# Mutating a minibinder against a DUF2262 protein

The target is a DUF2262 domain-containing protein from Bacillota.

Target sequence: MTKEQLLSLWNADNWEVMSCGVYLTAHRAGKELHINCSDYTEAEVLAMPFWERLIQELDELDRQAHEILQKEFPDDEDIPGLALTDITIDKSGCYGTFSLCYDTGDSPAGELYLNVSFDEQFVPSPKVGYDTF

Starting minibinder: NELKKQVLSYETSMIRLYYKWKKSKKDASKLLDYIEKVIEFLKTQPKDVIDKFKKFQNEILDKIEKGGVSEKDMEKVIELKKKIKALN

All structures and binding changes here are computed predictions, and none has been checked by measurement.

1. K30E with E59L scores far below the starting design, which remains the current lead. The binder's Lys30 forms salt bridges with target Asp106 and Glu111, and its Glu59 hydrogen-bonds to target Ser19. The model cannot place the variant reliably, but chemistry suggests two problems: glutamate would repel those acids, and leucine's side chain cannot hydrogen-bond.

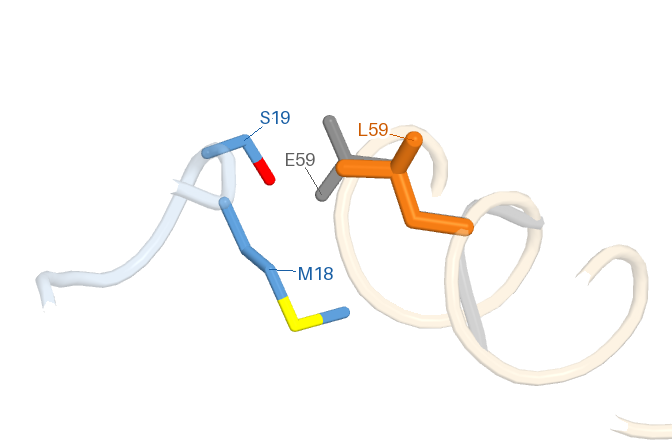
E59L near target Met18 and Ser19, overlaid on the earlier design's pose, with the old side chain gray, the new one orange and target residues blue. Only one of the repeated predictions is pictured each time, with dashes for its possible hydrogen bonds; the discussion ignores those that don't recur across predictions.

2. Y19Q and E71K rank higher, and this variant becomes the current lead. On the binder's first helix, Tyr19 hydrogen-bonds to target Asn14 and Glu16. The slimmer glutamine bonds to Asn36 instead and stays against His34. Position 71 has no lasting target contact either way, so Gln19 is the likelier cause, though the two are not tested apart.

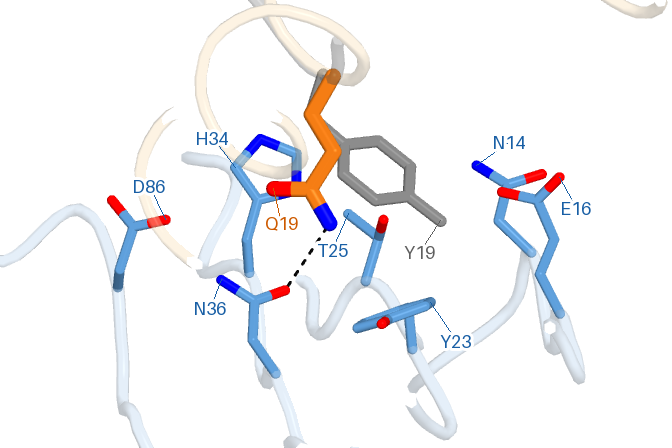
Y19Q with target Asn14, Glu16, His34 and Asn36.

3. The calculation favors K4I plus T12L, which takes over as the current lead. Where the binder's Thr12 meets target Tyr95, leucine also reaches Thr88, plausibly covering more of the strand surface. Binder Ile4 only grazes target Ser92 and Cys94. Elsewhere, binder Arg16 gains a salt bridge to target Asp86.

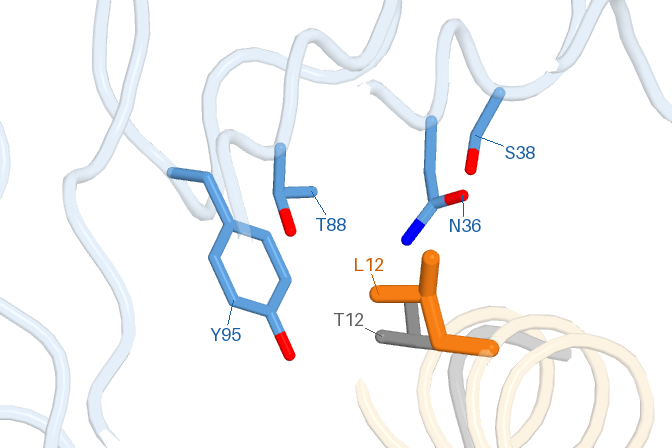
T12L with target Thr88 and Tyr95.

4. With I15V and K63R, the modelled interaction gets weaker, so both are dropped. Binder position 15 still touches target Tyr23, and position 63 keeps its contacts with Glu16 and Met18. These similar side chains explain little directly, although binder Arg16 loses its bonds to target Thr88 and Asp131.

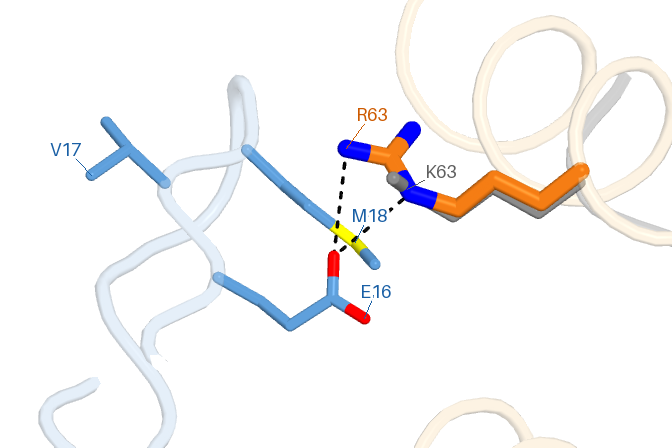
K63R with target Glu16 and Met18.

5. R16V and E59S together score below the current lead. The binder's Arg16 bridges target Asp86 and Asp131 and hydrogen-bonds to Thr88, while valine keeps only the contacts with Tyr113 and Phe133. On helix 3, the short Ser59 loses glutamate's bonds to target Ser19. Either loss could account for the drop.

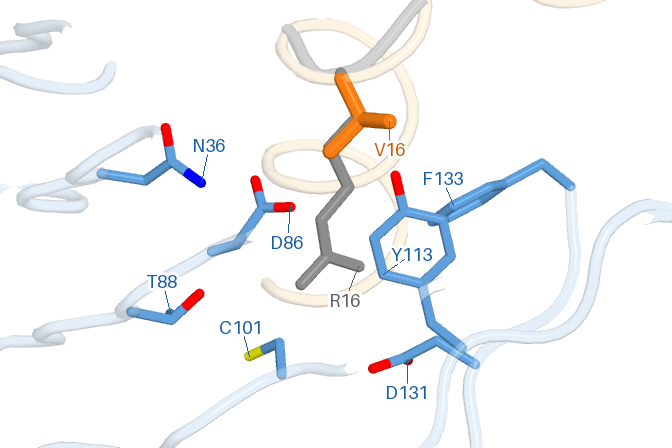
R16V with target Asp86, Thr88, Tyr113, Asp131 and Phe133.

6. A variant carrying E11L and I15F is less likely to bind, by the model. Leucine at binder position 11 removes a negative charge near target Asp39, but also a hydrogen bond to Ser38. Binder Phe15 adds contact with target Met18, while binder Gln19 switches its hydrogen bond from Asn36 to His34. The extra hydrophobic contact apparently does not compensate.

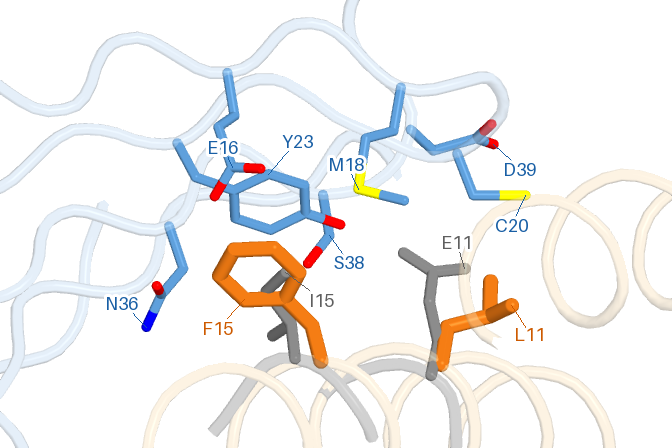
I15F and E11L with target Met18, Tyr23, Ser38 and Asp39.

7. S13T with I60F ranks far lower than the current lead. Binder Thr13 touches target Phe133 as serine does, and Phe60 leans on target Met18, which isoleucine only brushes. Polar contacts from binder Glu11, Arg16 and Lys30 disappear, so the added bulk may disturb the fit.

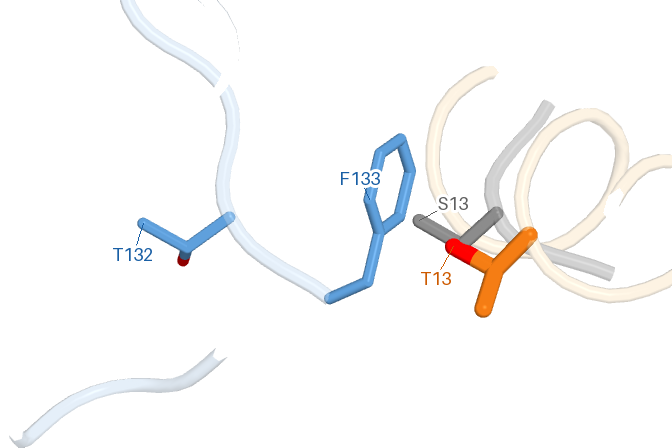
S13T with target Thr132 and Phe133.

8. R16K and Q19Y are disfavored by the calculation. Binder Lys16 keeps the positive charge, yet makes neither of arginine's salt bridges nor its bond to target Thr88. Arginine's broad guanidinium group seems better able to serve several partners. The restored binder Tyr19 also gives up the hydrogen bond to target Asn36.

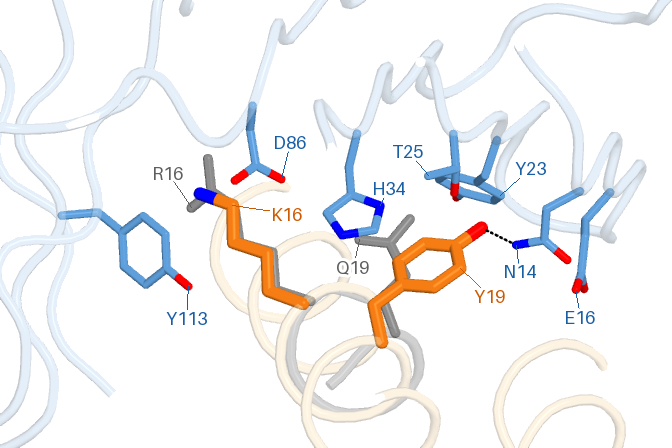
R16K and Q19Y with target Tyr23, His34, Asp86 and Tyr113.

9. Pairing K5N with I60F weakens the modelled interaction. Binder Asn5 has less contact with target Cys94 than the longer lysine, and Phe60 again rests against target Met18. Both variants containing Phe60 fall behind, which casts suspicion on it without isolating it.

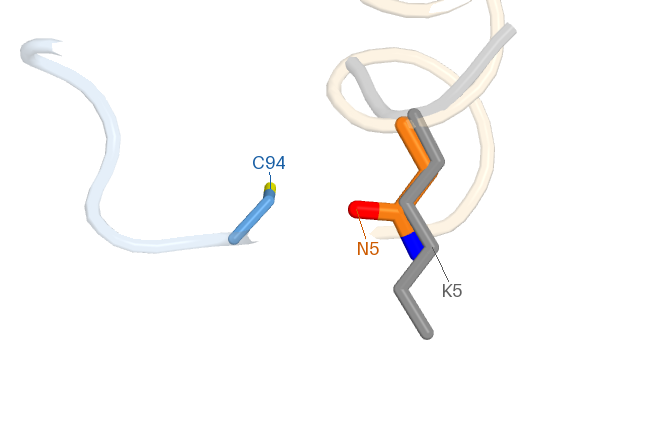
K5N with target Cys94.

10. L12M plus K23R scores below the current lead. Binder Met12 adds contact with target Asn36, and Arg23 keeps the salt bridge to target Glu32 while bonding to His34. Those gains may be outweighed by binder Arg16 losing its links to target Asp86 and Thr88.

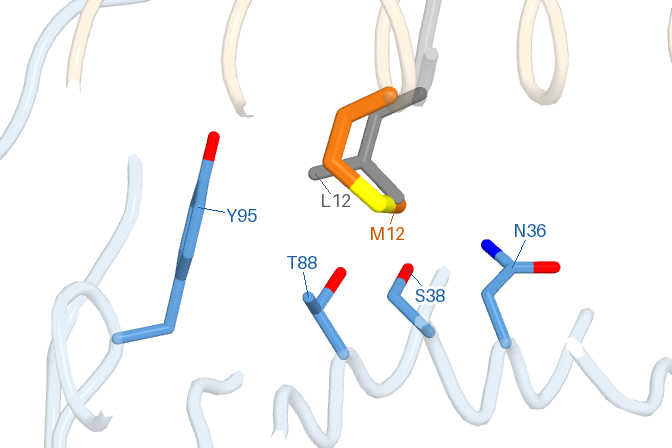
L12M with target Asn36, Thr88 and Tyr95.

11. S9Y and K52Y make the binder far less likely to bind, by the model. Its Tyr9 gains a hydrogen bond to the backbone of target Thr132. Its Tyr52 trades lysine's salt bridge with target Asp39 for a neutral hydrogen bond. The lost charge may matter, but the contacts do not clearly explain so large a fall.

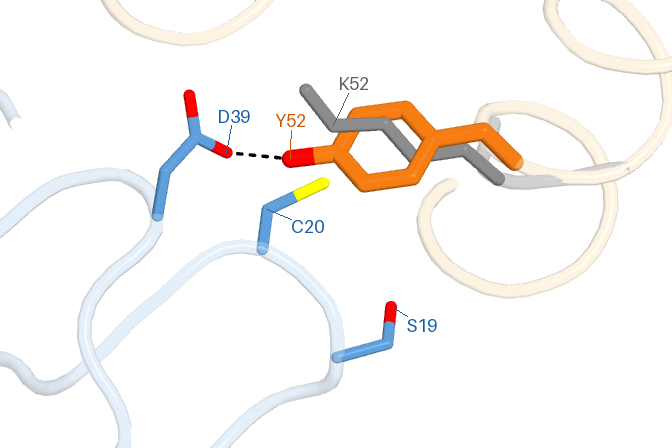
K52Y with target Cys20 and Asp39.

12. L8A with F41W ranks higher and becomes the current lead. The binder's Leu8 lies against target Asp90 and Tyr95, whereas alanine touches Cys94, and binder Leu12 now reaches target Asn36. A smaller side chain may let helix 1 settle more comfortably. Position 41 stays off the target, but tryptophan could contribute through the binder's own fold.

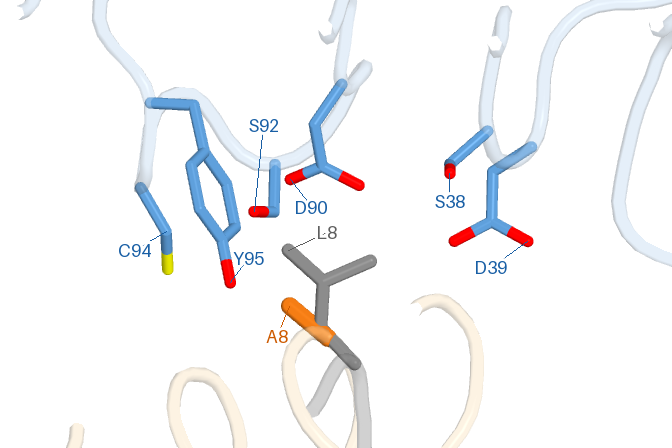
L8A with target Asp90, Cys94 and Tyr95.

13. A8V and I60K score far below the current lead. Binder Val8 returns to the leucine-like contacts with target Asp90 and Tyr95, and binder Ser9 loses its hydrogen bond to target Asp131. Lys60 puts a charge against the target's hydrophobic Met18. Crowding at position 8 or a mismatch at 60 could be responsible.

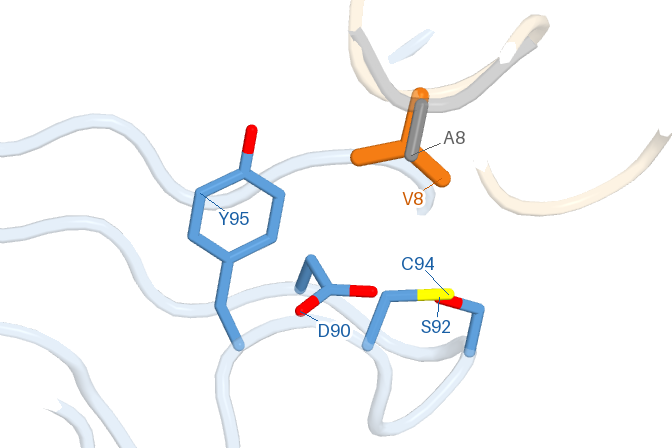
A8V with target Asp90, Cys94 and Tyr95.

14. I15Y with Q19R ranks about level with the current lead and is not kept. Binder Tyr15 adds a hydrogen bond to target Glu16, and Arg19 adds a salt bridge to target Asp86 while retaining the Asn36 bond. However, binder Arg16 loses its bridge to target Asp131, so gains and losses may cancel.

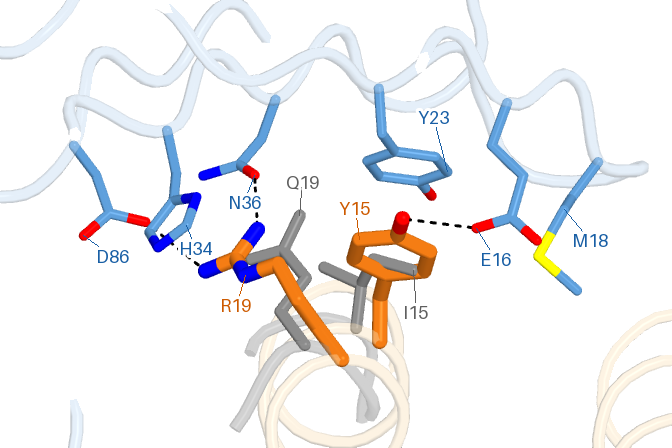
Q19R and I15Y with target Glu16, Tyr23, Asn36 and Asp86.

15. The calculation disfavors R16L with K52H. Binder Leu16 still sits against target Tyr113 and Phe133 but has none of arginine's polar links. His52 stays by target Cys20 without bridging to Asp39. Removing positive charge opposite the target's acids is a likely cost.

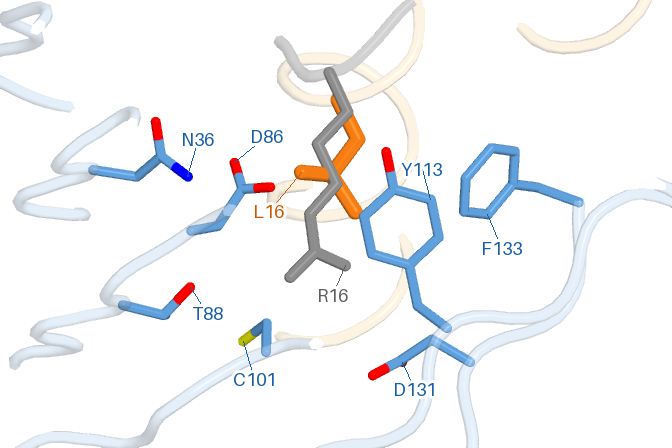
R16L with target Asp86, Tyr113, Asp131 and Phe133.

16. For L12H and Q19K, the modelled interaction gets weaker. Binder His12 forms hydrogen bonds to target Ser38 and Asp90, but these may not repay the cost of stripping water from a polar ring. Binder Lys19 lacks the bond to target Asn36 that glutamine and arginine both make.

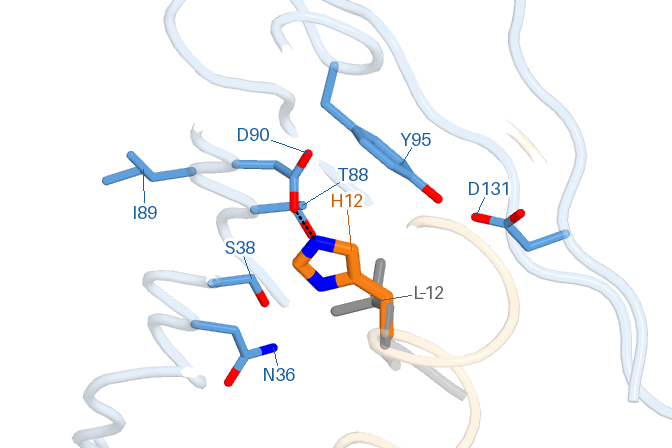
L12H with target Ser38, Thr88, Asp90 and Tyr95.

17. A8K with K30E ranks far lower than the current lead. Binder Lys8 forms salt bridges with target Asp39 and Asp90, but Glu30 loses the one to target Glu111 and has no stable contact left. Both K30E variants fall steeply, which points to the charge reversal, although it is never tested alone.

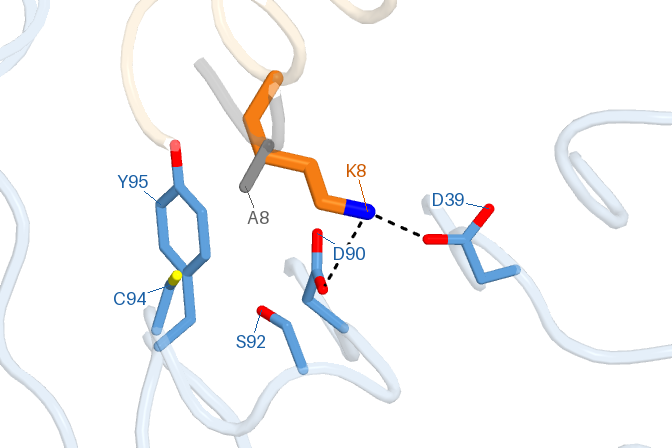
A8K with target Asp39, Asp90 and Cys94.

The best design overall is variant 12, which carries K4I, L8A, T12L, Y19Q, F41W and E71K and ranks far above the start.

Final sequence: NELIKQVASYELSMIRLYQKWKKSKKDASKLLDYIEKVIEWLKTQPKDVIDKFKKFQNEILDKIEKGGVSKKDMEKVIELKKKIKALN

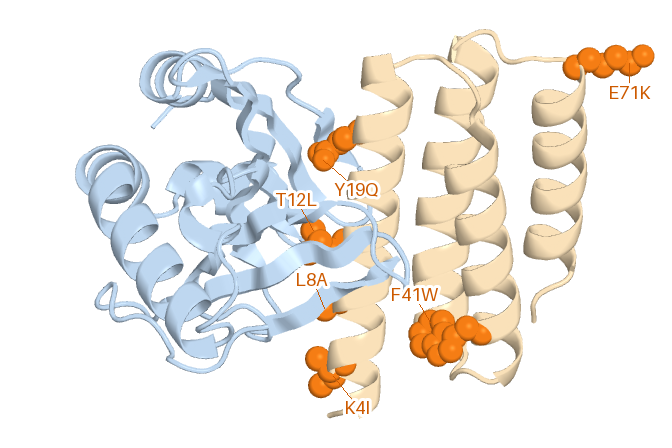
The final complex, with the target pale blue, the binder pale orange and the side chains that differ from the start as orange spheres.

The predictions favor a binder that lays helix 1 across the target's strands and meets its acids with positive charge. Binder Arg16 appears central, pairing with target Asp86 and Asp131 while resting against Tyr113 and Phe133. Binder lysines 20, 23, 30, 52 and 63 supply further salt bridges.

Along helix 1, the favored binder has a small residue at 8, leucine at 12 against target Thr88 and Tyr95, and a side chain at 19 that hydrogen-bonds to target Asn36. On helix 3, it keeps Phe56 against target Met18 and Cys20, and Glu59 bonded to target Ser19.

Because mutations come in pairs, each single preference is an inference. With that caveat, the calculations argue against replacing binder Arg16, putting an acid at 30, removing the charge at 52, or swapping Ile60 for phenylalanine or lysine. They also warn against judging a mutation by its new contacts alone, since these often come with losses elsewhere.